# A nanobody at the surface of trans-3-hydroxy-L-proline dehydratase

Our target is trans-3-hydroxy-L-proline dehydratase (lhpH), an enzyme from the bacterium Colwellia psychrerythraea. The site we are looking at combines strands and adjoining loops with helical residues at the edges, and our binder is a nanobody. All structures and outcomes here are computed rather than measured, so every verdict on binding is a prediction.

Here is the target: MTKNIAQAAVKFEQWQPKIEQESYLTINSLECHTGGEPLRIITSGFPVLKGNTILAKANDCKQNYDQLRRALMFEPRGHADMYGAIITDAERDDSHFGAVFIHNEGYSSMCGHAVIALTKTAVESGVVARTGDVTQVVIDVPCGQIYAMAYSHNNVVKHVSFQCVPSFVYAKDQQVEVDGIGMVQFDIAYGGAFYAYVQASSLGLSLVPEQQEKLIAYGRKIKQAIIPQFEINHPTTAELSFLYGVIFIDDSPNQDVHSRNVCIFADGELDRSPTGSGVSGRIALHHAKQQIVLNETITIESILASSFSVRAIETVCFAGFDAVIPEVTGDAYVCGKGQWFINAEDPLKYGFLLR

And here is the starting nanobody: QVQLVESGGGLVQAGGSLRLSCAASRHDFDNYAMAWFRRAPGKEREFVAAIMLTGDKTYYADSVKGRFTISRDHAKNTVSLQMNSLRPEDTAVYYCAIKHGWGYDSTPDQYDYWGQGTRVTVSA

In silico complex, binder last:
């Protein structure tokens, strides 16, 4: 038996921090993606966040630990357009756990791709005990309480569906002049976050990976043009009163699906998934425009041709808005486990972005 | 939420010993330091001792070096303060506190969570 080939690699694998000589923070994670959009689930080593609500916990993180968000979202531990979740105690007695959503630019109120990945992994890890082939997972997130269903086959979660919060049209048939682009038509809707919805073909855009730089540039310009000219007010929660992103919509080259979404959110992040809160707002638009009926399912692709399915399952009145309750369905995959070291003496310990 | 509960306080004669313990409601304190502080009547909280919960490195205030020992019982997930050669000046309410980060701090306002305290009285 030859032993010499793997000896060096084994010694590299056995490396350990010199804790007697150097100060390290050690953060552990479960690495997932949903439709290509990454989710780093922080499993240990992060501070216990203060607050009785998920919003308060997110604010505690922003005020007191934002450097750790950067350390885990930016290079070299993360990357451009990185996304994560910090697992917390539940806000509500009838929820299983809570989550604070983090990314390169800050914090999110809702994240459908993250709900799908968290639901799958909560069932597969035993955080939520299985109740058969279908298991309910209840998660507190900044925008509210999310009811998700994990659909298993042979103890593997294959699909996750979740009900989003009441989703509604905020404004229809709006327009704004955007420097370097021209007049842009849009609708605003809420599906856990506020988005401006723009027909890509009206601007000569194609929803393909080769145009990602143009899509990002246009999304940034359109968002910045809307913000000073249009007031966004969440009817019950002032902290949610902001335009989160721009969603470009178009027909799909795949005739078996309804259409394609590409979301540019925060400060120029591109969602690799169809965007769960984005398709939730979109189904509210389609219902309000009488383009769909309740329980009619449509399938929407991302820029990567991954897909979510969505339907409006009921109508509700939400703070004076005619809203729907969307149900979003998608698939997540676990692609890694991480152990991350942050050395106190490292001048780059809080990360960087070069994009 | 984090709850810290101190125990082991009481009345003791000068020259005697006491052992304080601090139990936490959680055990997932990677990257934390735990410290003992004390408050004598009419005084501010002062640092007594700290231990890093990773690697068990310890730190002491000059006034207690050689007399007090901080240690961790990994099996019970508790932190203890063994106090020997007690003096009347050691009379105080003793608090355990915990903070996230690379190291301890001698400043009370750097700590995230605090216990309710346990009283130690050292009689002449």
């Amino acid at each position: 038996m030859t032993k010499n080939i793997a000896q060096a690699a084994v010694k590299f694998e056995q490396w350990q921090p010199k804790i007697e000589q150097e100060s390290y923070l050690t953060i552990n994670s479960l690495e997932c993606h949903t439709g290509g959009e990454p989710l780093r689930i922080i499993t240990s080593g992060f501070p216990v966040l203060k607050g009785n609500t998920i919003l308060a916990k997110a604010n505690d993180c922003k005020q007191n630990y934002d450097q750790l968000r950067r350390a885990l979202m930016f290079e070299p531990r993360g990357h451009a357009d990185m996304y994560g979740a910090i697992i917390t105690d539940a806000e509500r007695d009838d929820s299983h756990f809570g989550a604070v959503f983090i990314h390169n630019e800050g914090y999110s109120s809702m994240c459908g791709h993250a709900v799908i990945a968290l639901t799958k992994t909560a069932v597969e890890s035993g955080v939520v005990a299985r109740t058969g082939d279908v298991t309910q997972v209840v998660i507190d997130v900044p925008c509210g309480q999310i009811y998700a269903m994990a659909y298993s086959h042979n103890n593997v979660v294959k699909h996750v569906s979740f009900q989003c919060v009441p989703s509604f049209v905020y404004a229809k048939d709006q327009q704004v002049e955007v420097d370097g682009i021209g007049m842009v038509q849009f609708d605003i809707a809420y599906g856990g976050a506020f988005y401006a919805y723009v027909q890509a073909s009206s601007l000569g855009l194609s929803l393909v990976p080769e145009q990602q730089e143009k899509l990002i540039a246009y999304g940034r310009k359109i968002k910045q043009a809307i913000i000073p000219q249009f007031e966004i007010n969440h009817p019950t929660t002032a902290e949610l009163s902001f335009l989160y992103g721009v969603i470009f919509i178009d027909d799909s080259p795949n005739q078996d699906v309804h259409s394609r979404n590409v979301c540019i959110f925060a400060d120029g992040e591109l969602d690799r998934s169809p965007t769960g809160s984005g398709v939730s707002g979109r189904i509210a638009l389609h219902h309000a425009k009488q383009q769909i009926v309740l329980n009619e399912t449509i399938t929407i692709e991302s820029i990567l041709a991954s897909s979510f399915s969505v339907r409006a399952i009921e109508t509700v009145c939400f703070a004076g808005f005619d809203a729907v309750i969307p149900e979003v369905t998608g698939d997540a995959y676990v692609c890694g486990k991480g152990q991350w070291f942050i050395n106190a003496e490292d001048p780059l310990k809080y990360g960087f972005l070069l994009r | 939420q984090v709850q810290l509960v101190e125990s082991g306080g009481g009345l003791v004669q000068a020259g005697g010993s006491l052992r304080l313990s601090c139990a936490a409601s959680r055990h997932d304190f990677d990257n934390y330091a735990m410290a003992w502080f004390r408050r004598a009547p009419g005084k501010e909280r002062e640092f007594v001792a700290a231990i890093m919960l990773t690697g068990d490195k310890t730190y002491y205030a000059d006034s207690v070096k050689g007399r007090f020992t901080i240690s961790r019982d990994h099996a019970k997930n508790t932190v203890s303060l063994q106090m020997n050669s007690l003096r009347p000046e050691d009379t105080a309410v003793y608090y355990c506190a915990i903070k996230h980060g690379w190291g301890y701090d001698s400043t009370p306002d750097q700590y995230d969570y605090w216990g309710q305290g346990t009283r130690v009285t050292v009689s002449a």

Numbering runs sequentially along each chain, with no antibody scheme.

Let's get our bearings. The binder's Asn31, Tyr32, His100 and Tyr113 hydrogen-bond to the target's backbone, mostly at Gly45 and Val48. Binder Trp102 lies among target residues including Leu25, Ile342 and Ala344, while binder Arg26 forms a salt bridge with target Asp89. Each variant makes one change to the current lead, which at first is this starting design.

## CDR1, near the target's Asp89

We begin with His27→Phe in the binder, replacing a histidine that makes no lasting contact with the target. This is predicted to be strongly harmful. The nanobody can no longer be placed reliably on the enzyme. Losing the ring's polar atoms may matter, though the contacts offer no explanation.

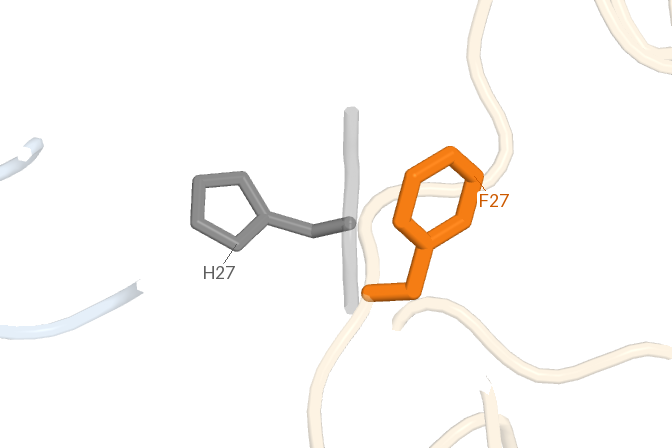
His27→Phe, with the earlier binder overlaid on the new pose, the old side chain gray and the new one orange; target residues, blue in these close-ups, are too distant to appear. These views use one predicted model apiece and draw its polar contacts as dashes; some don't hold up in repeat predictions, and the text doesn't count them.

His27→Tyr replaces the same unengaged histidine with a phenol ring. The change is predicted to be helpful, and this variant becomes the current lead. The tyrosine has no steady partner in this model either, and binder Gln1 loses its hydrogen bond to target Asp89, so the contacts don't account for the gain. Since tyrosine differs from phenylalanine only by a hydroxyl, we might infer that a ring with a polar group suits this position.

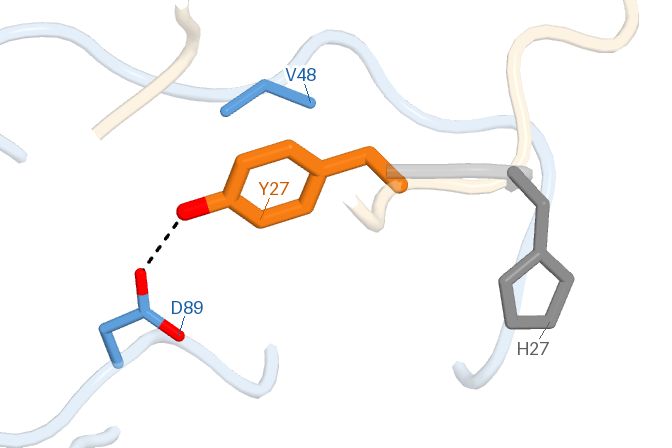
His27→Tyr, with the target's Val48 and Asp89.

Now take Tyr27→Arg, which swaps that tyrosine, still without a settled contact, for a flexible, positively charged chain. The prediction is that it is very harmful. No dependable arrangement of the complex emerges, which suggests that polarity without a ring is not enough. We keep Tyr27.

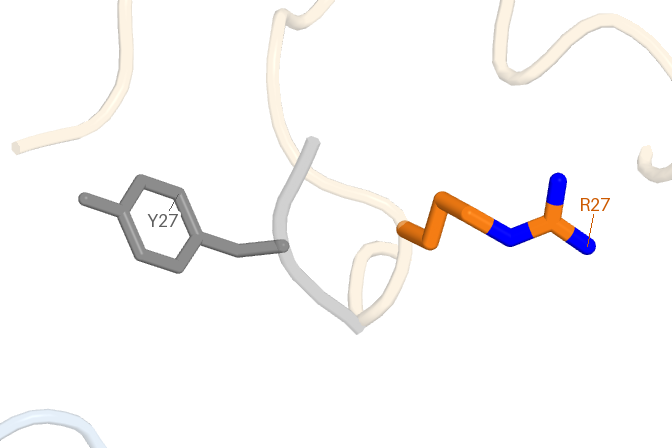
Tyr27→Arg, with the earlier binder overlaid on the new pose and no target residue near enough to draw.

## CDR2, facing the target's Ile19 to Glu22

In the binder's CDR2, Gly55→Gln adds a side chain where the glycine has no regular contact with the target. This variant is predicted to be severely harmful, and its position on the enzyme becomes uncertain. Glycine permits backbone angles that other residues resist, so the loop may need it to turn properly.

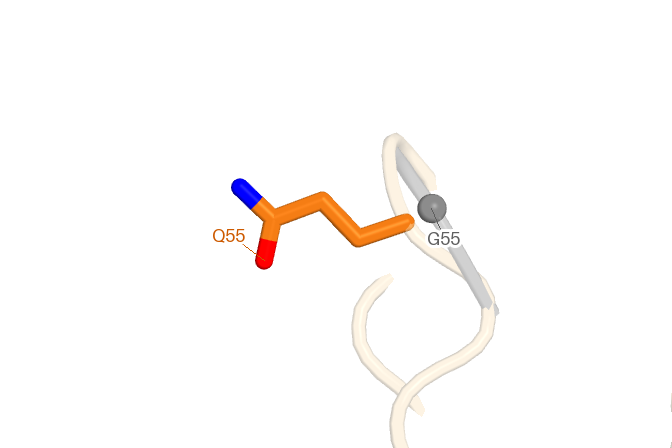
Gly55→Gln, with the earlier binder superimposed on the new pose and no target residue in range.

Nearby, Met52→His replaces a methionine that also lacks a steady partner. Here the change is predicted to be harmless, and the current lead stays. The histidine rests against target Glu22 and hydrogen-bonds to it, and binder Thr54 bonds to that glutamate too. Binder Asp28 gains contacts with target Ser44 and Gly45, but the salt bridge from binder Arg26 to target Asp89 disappears. Perhaps the gains and the loss cancel.

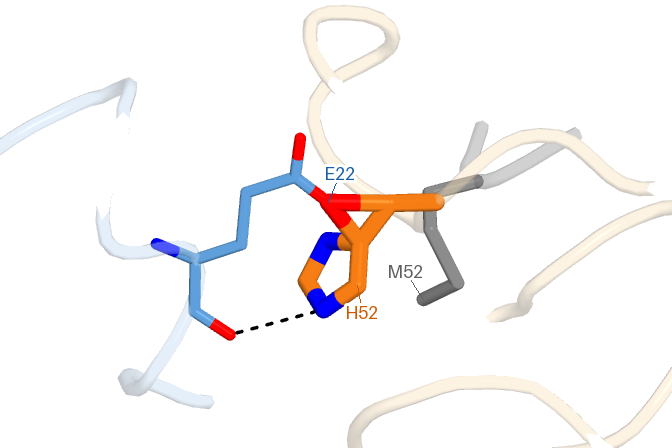
Met52→His, with the target's Glu22.

What about Lys57→Gln, which removes a positive charge from a binder residue with no consistent hold on the target? It is predicted to be highly harmful, leaving no trustworthy model of the complex. The lysine might support the loop's shape or charge balance, but the contacts can't tell us.

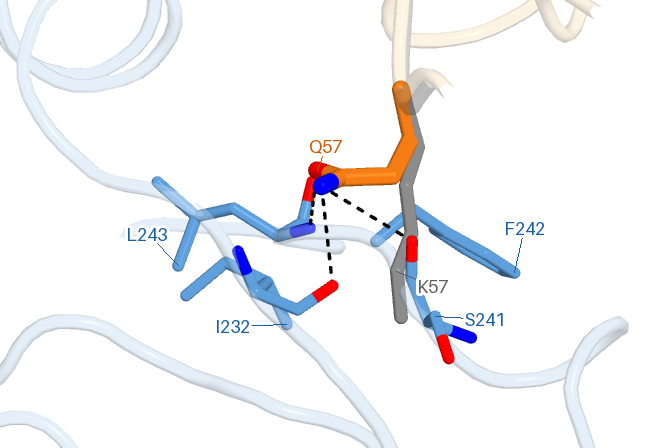
Lys57→Gln, with the earlier binder overlaid on the new pose beside the target's Ile232, Ser241, Phe242 and Leu243.

Met52→Asn returns us to the unengaged methionine, this time substituting a short amide. It is predicted to be helpful, so we carry Asn52 forward with Tyr27. The asparagine has no stable contact in this model, but binder Thr54 now leans on target Ile19. Meanwhile, binder Arg26 loses its salt bridge and binder Trp102 parts from target Tyr24. A side chain smaller than methionine or histidine may let CDR2 settle more comfortably.

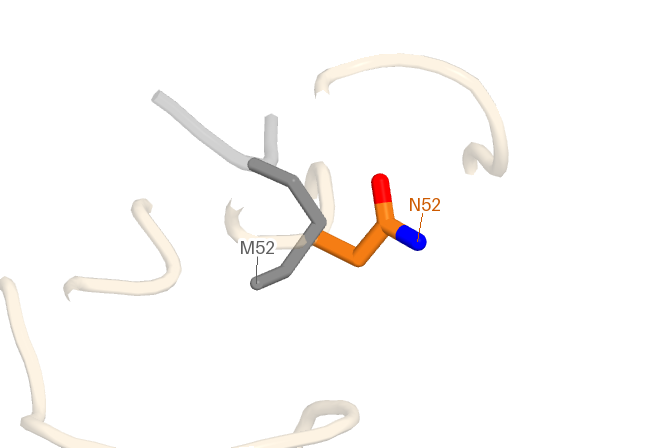
Met52→Asn, with no target residue close enough to show.

Thr54→Met lengthens the binder side chain that now touches target Ile19. The variant is predicted to be harmless, and we keep the threonine. Methionine meets the same isoleucine, and contacts elsewhere come and go: binder Lys57 reaches target Glu22, for example, while binder Asp112 loses its hydrogen bond to target Tyr65. The extra nonpolar length apparently adds little.

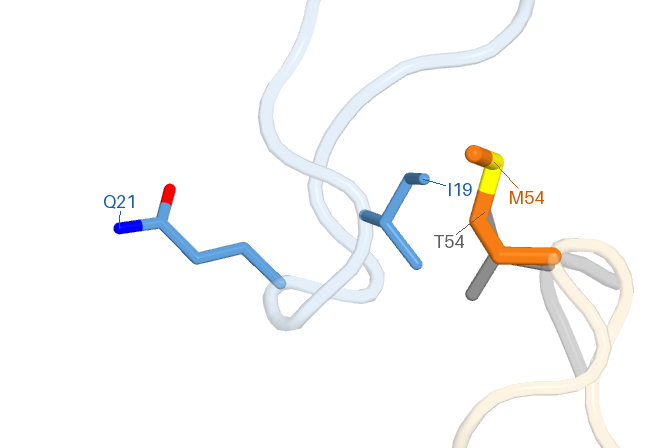
Thr54→Met, with the target's Ile19 and Gln21.

Asp56→Lys reverses the charge of a binder residue lying against target Ile19 and Glu20. In the prediction this is harmless, with no advantage over the current lead. Lysine keeps those neighbors and adds a salt bridge to Glu20. Why no gain? One possibility is that water competes for both charges, which often makes surface salt bridges worth little.

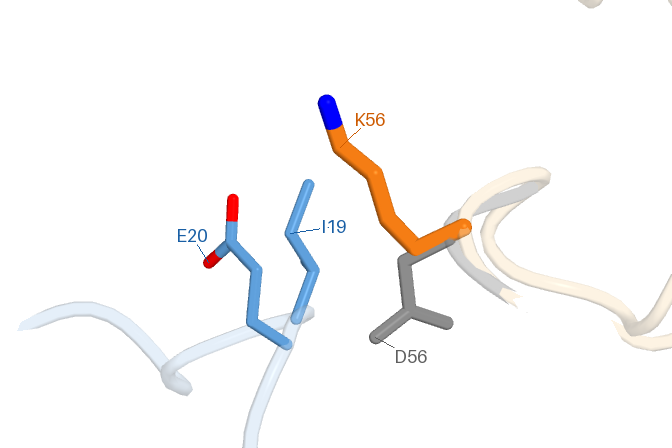
Asp56→Lys, with the target's Ile19 and Glu20.

## CDR3 and the target's loop from Gly45 to Lys50

Moving to CDR3, Tyr113→Met replaces a binder tyrosine that hydrogen-bonds to the backbone of target Val48 and lies against target Lys50. This is predicted to be harmful by a wide margin. Methionine finds no lasting partner, and the neighboring binder Asp112 loses its hydrogen bonds to target Lys50 and Tyr65. The tyrosine's rigid ring and hydroxyl probably secure this whole end of CDR3, so it stays.

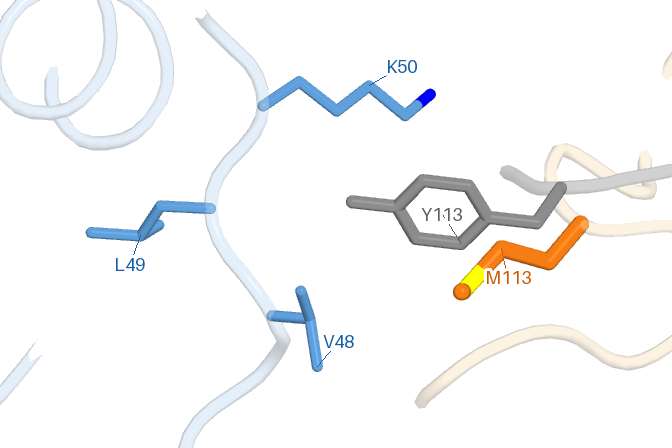
Tyr113→Met, with the target's Val48, Leu49 and Lys50.

His100→Tyr enlarges a binder residue that touches target Pro47 and hydrogen-bonds to the backbone of target Gly45. The change is predicted to be helpful, and it joins Tyr27 and Asn52 in the current lead. Tyrosine retains the Gly45 bond and nestles among the target's Leu25, Phe46, Pro47 and Leu68. Its larger ring likely fills this hydrophobic patch better, even though binder Trp102 loses touch with target Tyr350, as does binder Asp112 with target Tyr65.

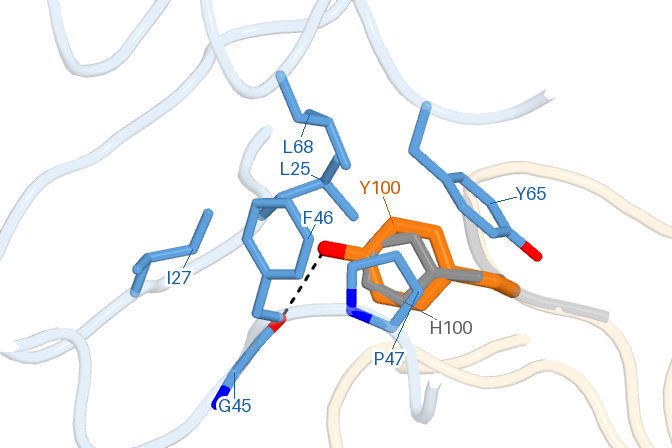
His100→Tyr, with target residues including Leu25, Gly45, Phe46, Pro47 and Leu68.

Tyr100→Gly removes the side chain that sits among those nonpolar target residues. That is predicted to be very harmful, and the nanobody has no convincing placement. Emptying the patch and loosening the loop could both contribute. The order of preference here, tyrosine over histidine over glycine, fits a need for aromatic bulk. Tyr100 remains.

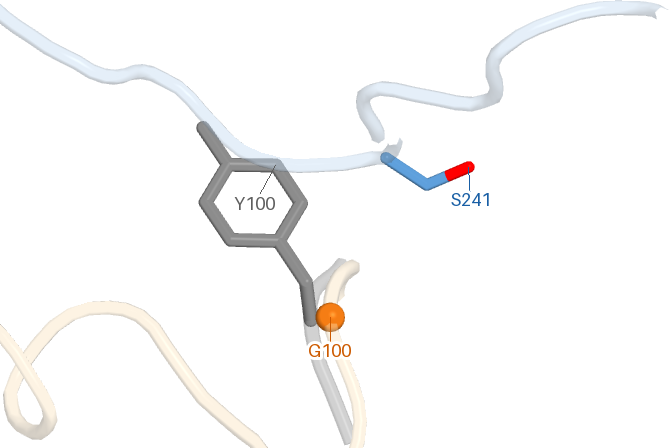
Tyr100→Gly, with the earlier binder overlaid on the new pose beside the target's Ser241.

## The CDR2 edge at the target's Glu20

Asp56→Leu puts a nonpolar side chain in place of the binder aspartate, which in the current lead rests on target Glu20. It is predicted to be harmless and is not carried forward. Leucine contacts target Ile19 instead, and binder Tyr59 gains a hydrogen bond to target Glu22. This looks like an exchange of comparable contacts.

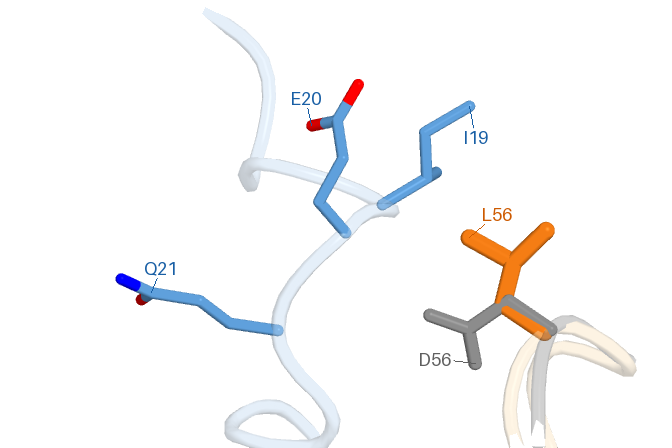
Asp56→Leu, with the target's Ile19, Glu20 and Gln21.

Asp56→Glu keeps the negative charge beside target Glu20 and extends it by one carbon. This too is predicted to be harmless, leaving the current lead in place. Glutamate touches both Ile19 and Glu20 on the target, and binder Arg26 regains its salt bridge. With acidic, basic and nonpolar residues faring alike, position 56 seems to contribute little specificity.

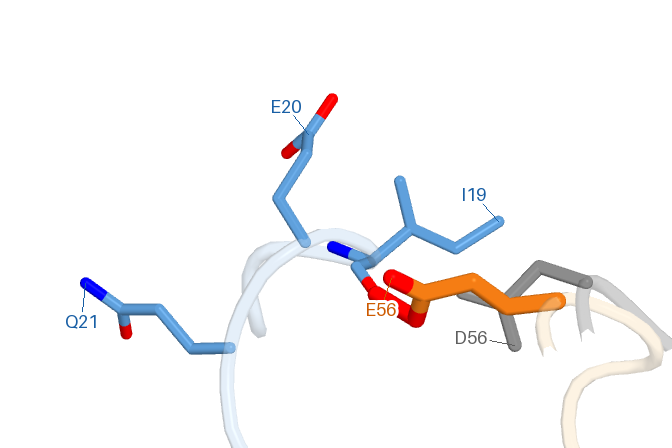
Asp56→Glu, with the target's Ile19, Glu20 and Gln21.

## The interface as a whole

The best design overall carries His27→Tyr + Met52→Asn + His100→Tyr. Its predicted binding is far better than the starting design's, with moderate confidence in the modeled interface.

Here is its sequence: QVQLVESGGGLVQAGGSLRLSCAASRYDFDNYAMAWFRRAPGKEREFVAAINLTGDKTYYADSVKGRFTISRDHAKNTVSLQMNSLRPEDTAVYYCAIKYGWGYDSTPDQYDYWGQGTRVTVSA

In this model, binder Tyr27 lies against target Val48 and hydrogen-bonds to target Asp89, while binder Asn52 hydrogen-bonds to target Glu22. Neither residue had steady contacts when first introduced, so these are tentative explanations for their benefit.

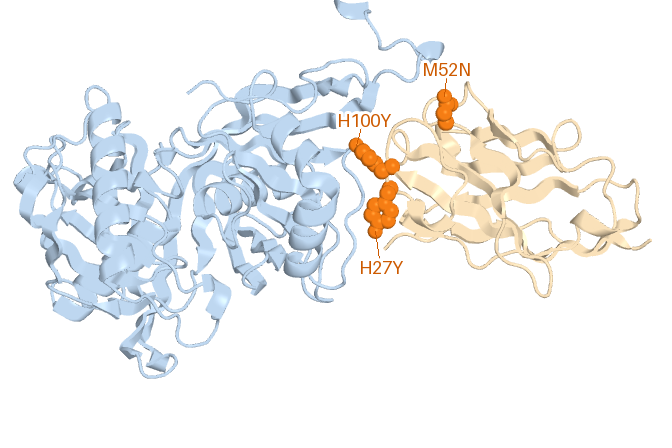
The whole final complex, with the target pale blue, the binder pale orange and the side chains that differ from the start as orange spheres.

So what does this target want from a binder? The predictions favor aromatic residues that combine close packing with hydrogen bonds to its backbone: binder Tyr100 in the patch around target Pro47, and binder Tyr113 beside target Val48 and Lys50. The binder's Asn31, Tyr32 and Trp102 also sit in both the starting and final interfaces, although no variant tests them.

Around that core, the predictions favor tyrosine at binder position 27 and a small, polar asparagine at 52. Position 54 accepts threonine or methionine, and 56 tolerates varied chemistry, with no reward for an added salt bridge. They argue against phenylalanine or arginine at 27, against losing the rings at 100 and 113, and against glutamine in place of Gly55 or Lys57, where even residues without a steady target contact appear to matter.